The chemical problem at this site was to cover aromatic and aliphatic side chains while satisfying the charged and polar groups lying among them. The target was an aspartyl/asparaginyl/proline hydroxylase domain-containing protein from Gammaproteobacteria, possibly a single domain of it, and the binder was a 63-residue minibinder. All structures, and every gain, loss or lack of change described here, were computed rather than measured.

Target sequence: MTQLKPALLSATQSAALLAATNDPLNVFKSSHGVSRRMGINGVNALSEYEFLKRWNFPAALKQVYEQQVPAALQQTSNEVWLLRFPIGGFLDQYCASKPLFNCLSIPLNDGGKFTIWENGAPVTHTNIAGDGYLFSLADYHQVQPTTQDDVYLCFLFLNHIEVMNNA

Starting binder sequence: PVKISELSDDEFAAYLRENGFLDFNFDEGDLDADGSPYDSLSPEIQAALNRLQRRVLRRIFDQ

In silico complex, binder last:
């Protein structure tokens, strides 16, 4: 089930992060390529967006990230990705084939649309900058073709209730 | 083996960072666990990391 945390980041924090993503030193990579994600009807899901991993944040972006993002998220997340959807960008409905991660996804701008399946039905949210969506990557989710540029900051956490010492 | 139960949250986070257990560079666009470096972590470390992450997320969502 998706959990929503309103104003996980403040409007000021989200705006600072969004502005930092515009630095030309940020080298975003295209999502183009073979996806291993499960799409609808047994076809691999397609996507058109850009991404930049925390591993590759240039110094200016990293500084804003460290200043604006709660330290606990920085210190305990397994990965952090910026996803940037240009106008017409999309992520077809898909889910991860192996549910290794939970995702905390935070839109950095207002007005975008993010769809998550809950109890088998799609729920489309109109993004508010700084709100957080916590969901399993094994749940179907989608970004419909955008009508504006949309940017998300995504944190990955292990989804391992079964990892505990209970065998 | 490290006695994880004796580490504070800050010490455990530092241990994970020092041993490269947090910031793996996954292939772009592939969020599935196929070949994930986290599969090589001991069950004890994975469970402790999961407990820490759940505490953090619970605190954030309970604010």
């Amino acid at each position: 089930m998706t959990q929503l945390k309103p104003a996980l980041l403040s409007a000021t924090q989200s705006a600072a992060l969004l502005a930092a993503t515009n630095d030309p030193l940020n080298v975003f990579k295209s999502s183009h390529g073979v996806s291993r994600r499960m799409g609808i009807n047994g076809v691999n899901a397609l996507s058109e967006y850009e991404f930049l991993k925390r591993w590759n944040f240039p110094a200016a972006l990293k500084q804003v990230y460290e200043q604006q993002v709660p330290a606990a998220l920085q210190q305990t997340s397994n990965e952090v990705w910026l996803l940037r959807f240009p106008i017409g960008g999309f992520l077809d409905q898909y889910c991860a084939s192996k549910p290794l991660f939970n995702c905390l996804s935070i839109p950095l701008n207002d007005g975008g649309k993010f769809t998550i399946w809950e109890n088998g039905a799609p729920v489309t949210h109109t993004n508010i900058a700084g709100d957080g969506y916590l969901f399993s990557l094994a749940d179907y989710h989608q970004v419909q073709p955008t009508t504006q540029d949309d940017v998300y900051l995504c944190f990955l956490f292990l989804n391992h209730i079964e990892v505990m010492n209970n065998a | 083996p490290v006695k994880i139960s004796e580490l504070s949250d800050d010490e455990f986070a530092a241990y994970l960072r020092e041993n490269g257990f947090l910031d793996f560079n996954f292939d772009e666009g592939d969020l599935d666990a196929d070949g994930s470096p986290y599969d090589s972590l001991s069950p004890e470390i994975q469970a402790a990391l999961n407990r820490l992450q759940r505490r953090v997320l619970r605190r954030i969502f309970d604010q």

The binder met the target through a long loop and its second helix. Each design mutated the baseline, the best binder up to that point, and was compared with it.

The loop mutation F26→R gave a better predicted binder and became the baseline. F26 had rested against target E79 and F101. Arginine kept the backbone hydrogen bond to target K53 and gave up F101, but formed a salt bridge with E79, suggesting that a cation suited this acidic neighbour. Binder G29, L31 and D32 also gained contacts.

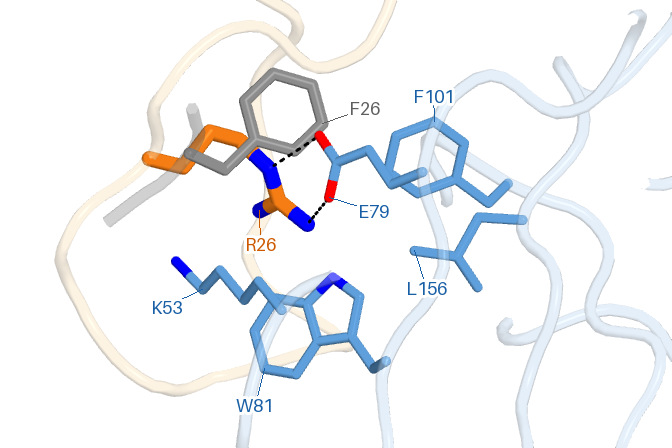
F26→R near target K53, E79 and F101, with the old side chain gray, the new one orange and target residues blue. Here and below, any dashes link polar atoms that lie close in one sampled model; the text follows the consensus of the predictions, so the two can differ.

For R26→I, the predicted effect was negative. Isoleucine restored contact with target F101 and added a backbone hydrogen bond to E79, but the salt bridge disappeared and nearby loop contacts rearranged. With both phenylalanine and isoleucine behind arginine, charge pairing appeared more useful here than hydrophobic contact.

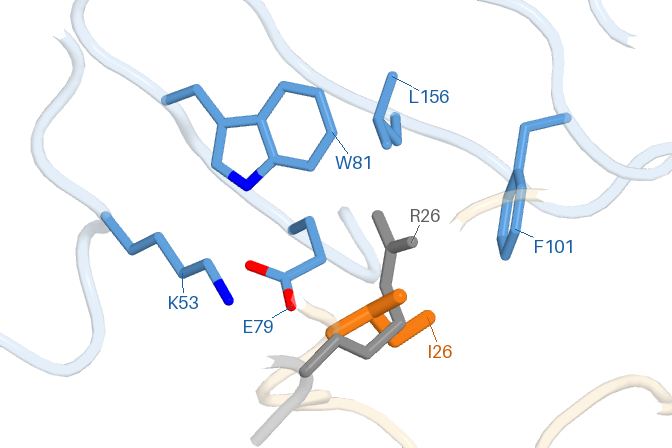
R26→I near target K53, E79 and F101.

L57→R, in the second helix, produced a far poorer predicted binder. Leucine had nestled against target L134 and F157, whereas the mutant could not be placed reliably on the target. Burying a charge against this nonpolar patch was probably too costly.

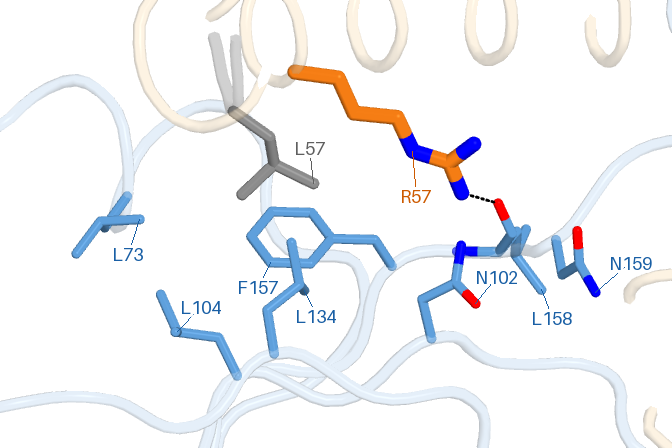
L57→R near target L104, L134 and F157.

The predicted effect of D23→P in the loop was negative. Aspartate had made a salt bridge with target R54 and a backbone hydrogen bond with N78; proline only grazed target S77 and N78. It has neither a charge nor a backbone NH, and either absence could have contributed.

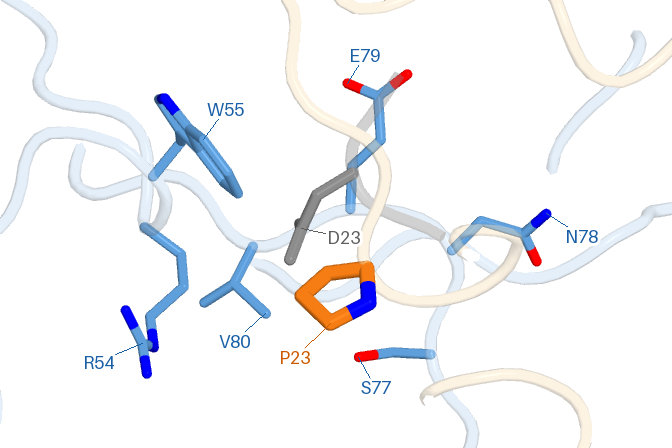
D23→P near target R54, S77 and N78.

N25→V left predicted binding essentially unchanged and was not kept. Both side chains lay against target W55, so this loop contact apparently did not require the amide.

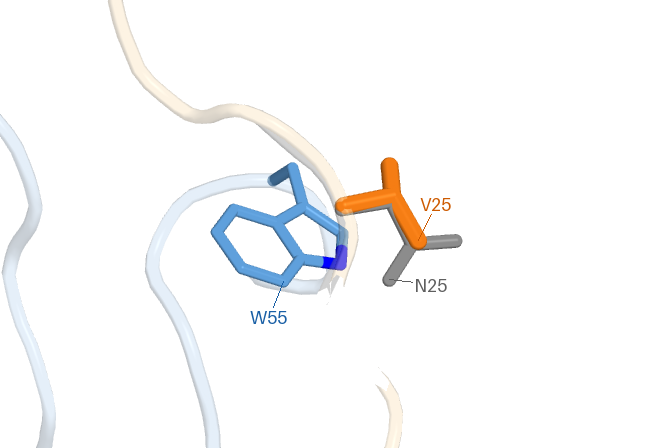
N25→V beside target W55.

D27→E, also in the loop, made a poorer predicted binder. Either acid only brushed target K53, and binder Q53 lost its contact with target T76. The local contacts did not explain the decline.

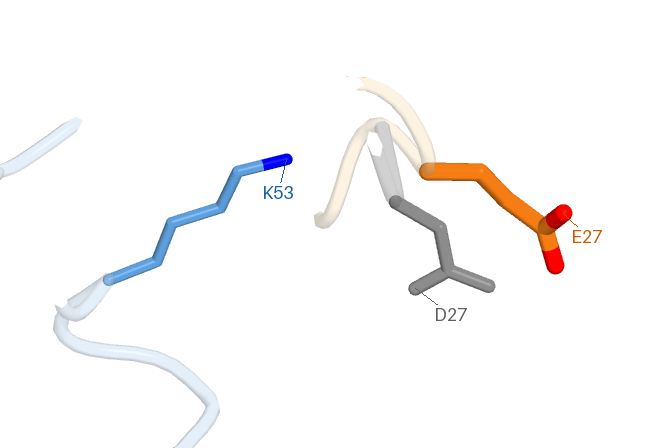
D27→E beside target K53.

Together, the loop mutations G29→V, L31→M and G35→E had a positive predicted effect, and all were carried forward. Methionine kept leucine's contacts with target W81 and L156 and also reached C154, plausibly through its longer, flexible chain. V29 lost glycine's backbone hydrogen bond to target Y49 and sat loosely near V34, while position 35 remained peripheral. This design alone could not apportion the credit.

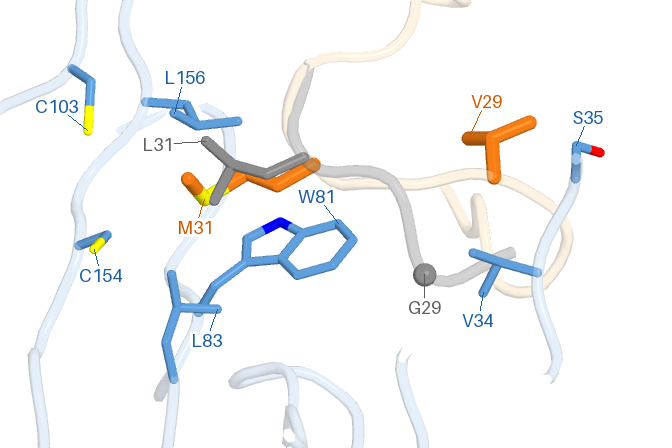
L31→M and G29→V near target V34, W81, C154 and L156.

N25→E yielded a better predicted binder, which became the baseline. In the preceding model N25 had only skimmed target K53, whereas glutamate lay against W55. Binder R26 also reached W55, and V29 regained the hydrogen bond to target Y49. Since valine had touched W55 without benefit, that contact alone seemed insufficient; the longer acidic side chain may have helped organize the loop.

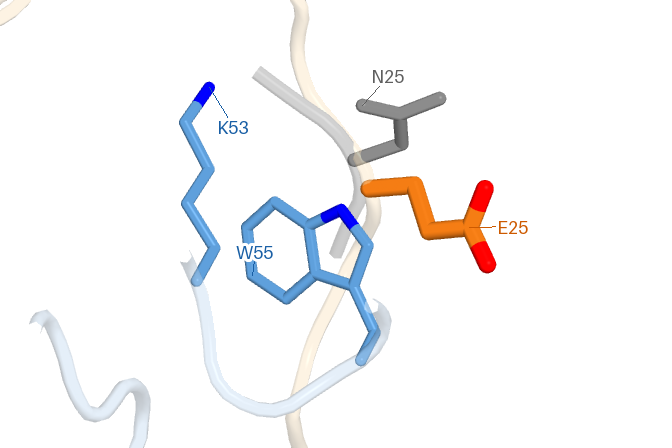
N25→E near target K53 and W55.

L57→E had a strongly negative predicted effect. No dependable binding arrangement emerged to replace leucine's fit against target L134 and F157. Charges of both signs had now been unfavourable, pointing to a need for a nonpolar side chain.

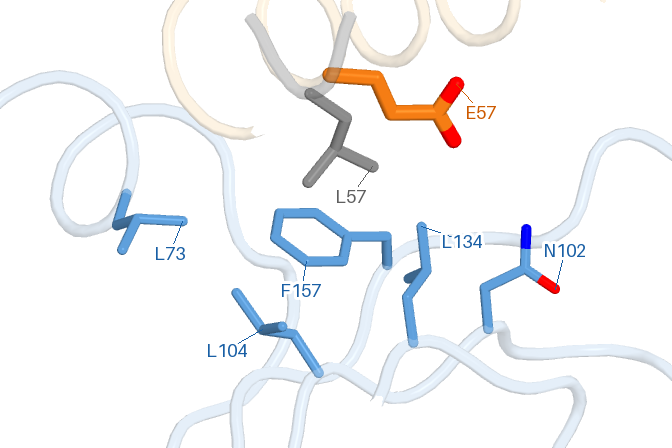
L57→E near target L104, L134 and F157.

The reversion M31→L was a poorer predicted binder. In the baseline, methionine occupied a pocket lined by target W81, C103, L137, C154 and L156. Leucine reached neither cysteine, and binder D32 lost its hydrogen bond to target Y94. This isolated a contribution from methionine, probably through its reach.

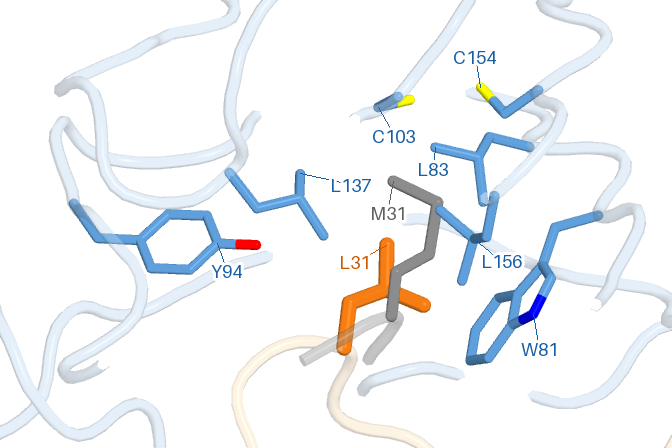
M31→L among target W81, C103, L137, C154 and L156.

With M31→F, the predicted effect was negative. Phenylalanine retained all of methionine's partners and added target L83, although binder Y38 lost contact with target L158. More contact was therefore not enough, and a flexible chain may have fitted the pocket better than a rigid ring.

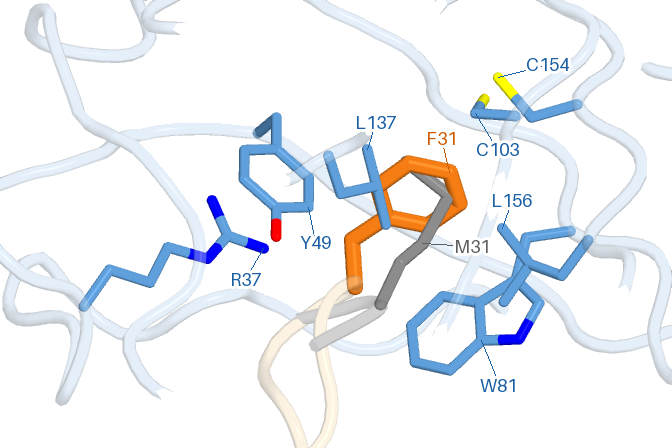
M31→F among target W81, C103, L137, C154 and L156.

E25→A resulted in a far poorer predicted binder. Contact with target W55 gave way to backbone hydrogen bonds with K53 and E79, while binder R26 lost its own hydrogen bond to K53 and its close fit against E79. Alanine was perhaps too small to hold this stretch in register.

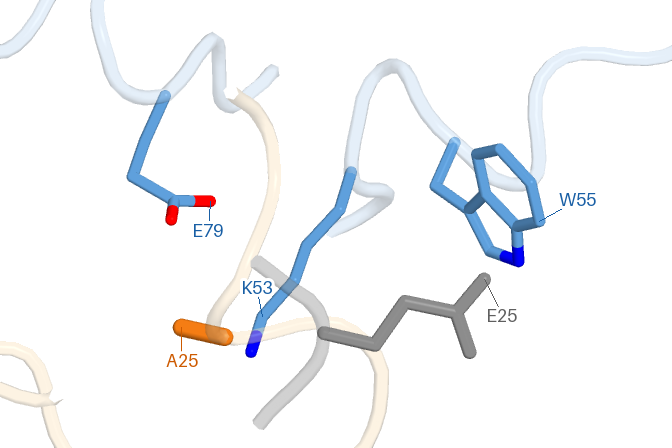
E25→A near target K53, W55 and E79.

The predicted effect of combining V29→W and Y38→N in the loop with N50→S in the second helix was strongly negative. Tryptophan still met target V34 and F51 but lost the backbone hydrogen bond to Y49. Y38 had spanned target N78, E79, F101 and L158, whereas asparagine only hydrogen-bonded to N78. Serine lacked N50's hydrogen bonds to target L158 and H160. Losing the tyrosine ring was a plausible cause, but was not isolated.

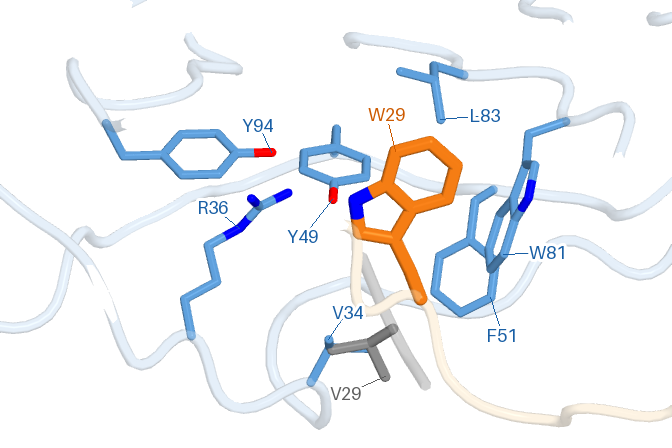
V29→W near target V34, Y49 and F51.

D23→G, E28→Q and Q63→N together made a far poorer predicted binder. Glycine lost aspartate's links to target R54, W55 and N78, Q28 lost the backbone hydrogen bond to target K53, and the binder shifted position. The terminal N63 kept its backbone bond to target K5. The result was consistent with a role for D23, without separating the mutations.

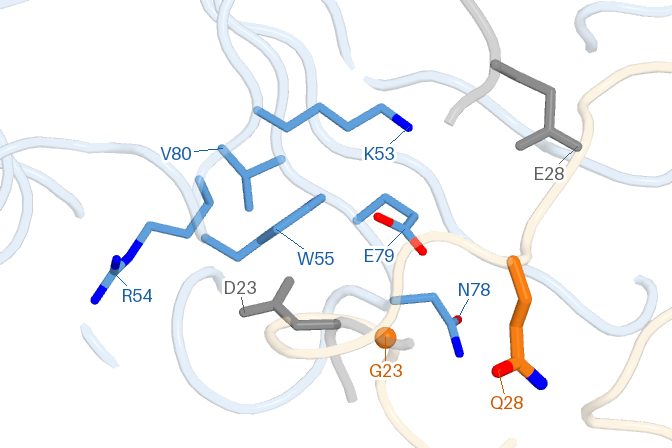
D23→G and E28→Q near target K53, R54, W55 and N78.

E35→S was neutral for predicted binding and was not adopted. Both residues made only glancing contact with target L100, suggesting that the acid contributed little.

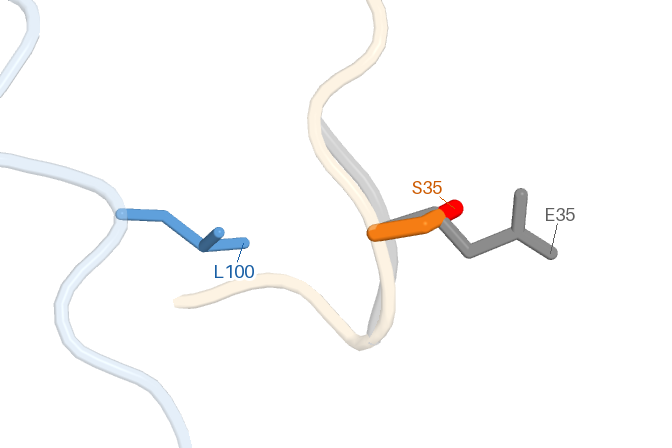
E35→S beside target L100.

N50→A made no appreciable difference to predicted binding, so N50 stayed. Alanine gave up the hydrogen bonds to target H160 and the L158 backbone, which may have offered little advantage over bonding to water. By inference, N50→S was an unlikely main cause of the earlier combined loss.

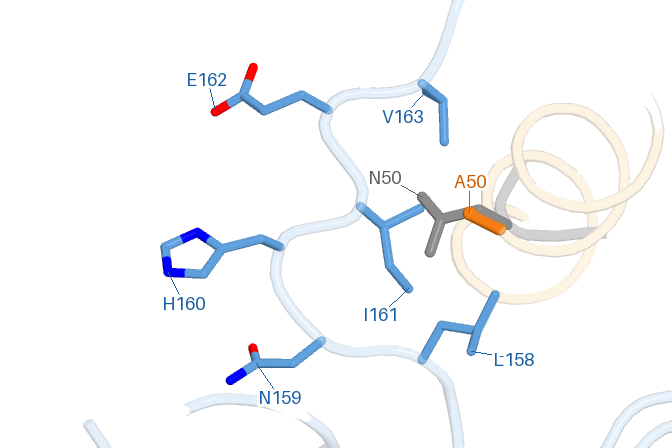
N50→A near target L158 and H160.

For L16→R in the first helix, with E25→L and S36→A in the loop, the predicted effect was strongly negative. L16 had lain just within reach of target Q75, E25 against W55 and S36 against L100. The mutant had no well-defined placement, so contacts could not distinguish a disturbed binder fold from a disrupted interface.

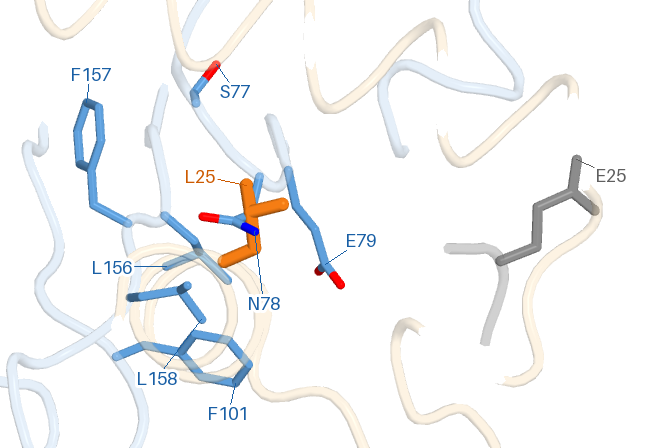
E25→L, with the variant laid onto the earlier design's pose, near target N78, E79 and F101.

Q46→Y in the second helix gave neither a better nor a poorer predicted binder, and was not retained. Tyrosine turned a marginal contact with target L158 into a closer one, and binder L49 also reached that residue. Extra coverage there apparently added little.

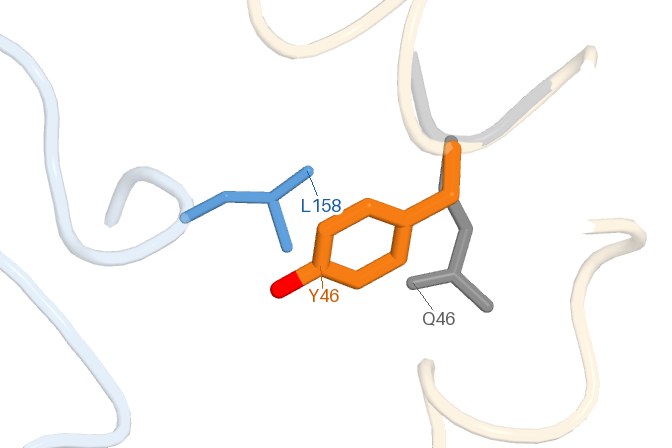
Q46→Y beside target L158.

The best design overall was the baseline established by N25→E, which also carried F26→R, G29→V, L31→M and G35→E. It was a far better predicted binder than the start, with a confidently modelled interface.

Final binder sequence: PVKISELSDDEFAAYLRENGFLDFERDEVDMDADESPYDSLSPEIQAALNRLQRRVLRRIFDQ

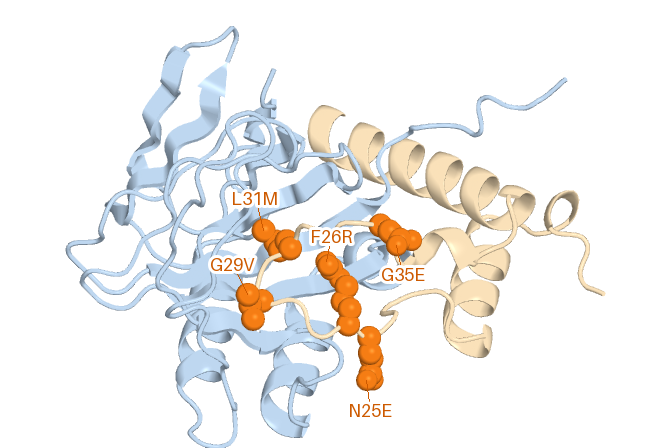
The final complex, with the target pale blue, the binder pale orange and side chains that differ from the start as orange spheres.

The predictions favoured a binder with a nonpolar helical face and a loop of mixed chemistry. On the helix, they favoured leucine at 57 against target L134 and F157; binder I60 and F61 extended this face but were not varied. In the loop, they favoured flexible methionine at 31 in the pocket by target W81 and C154, arginine at 26 paired with target E79, glutamate at 25 against target W55, and aspartate at 23 paired with target R54. Binder V29 and Y38 also made close contacts, though neither was tested alone. Positions 35, 46 and 50 tolerated the single substitutions tried. The predictions argued against charge at 57, leucine or phenylalanine at 31, hydrophobic replacements at 26, alanine at 25, proline at 23 and a longer acid at 27.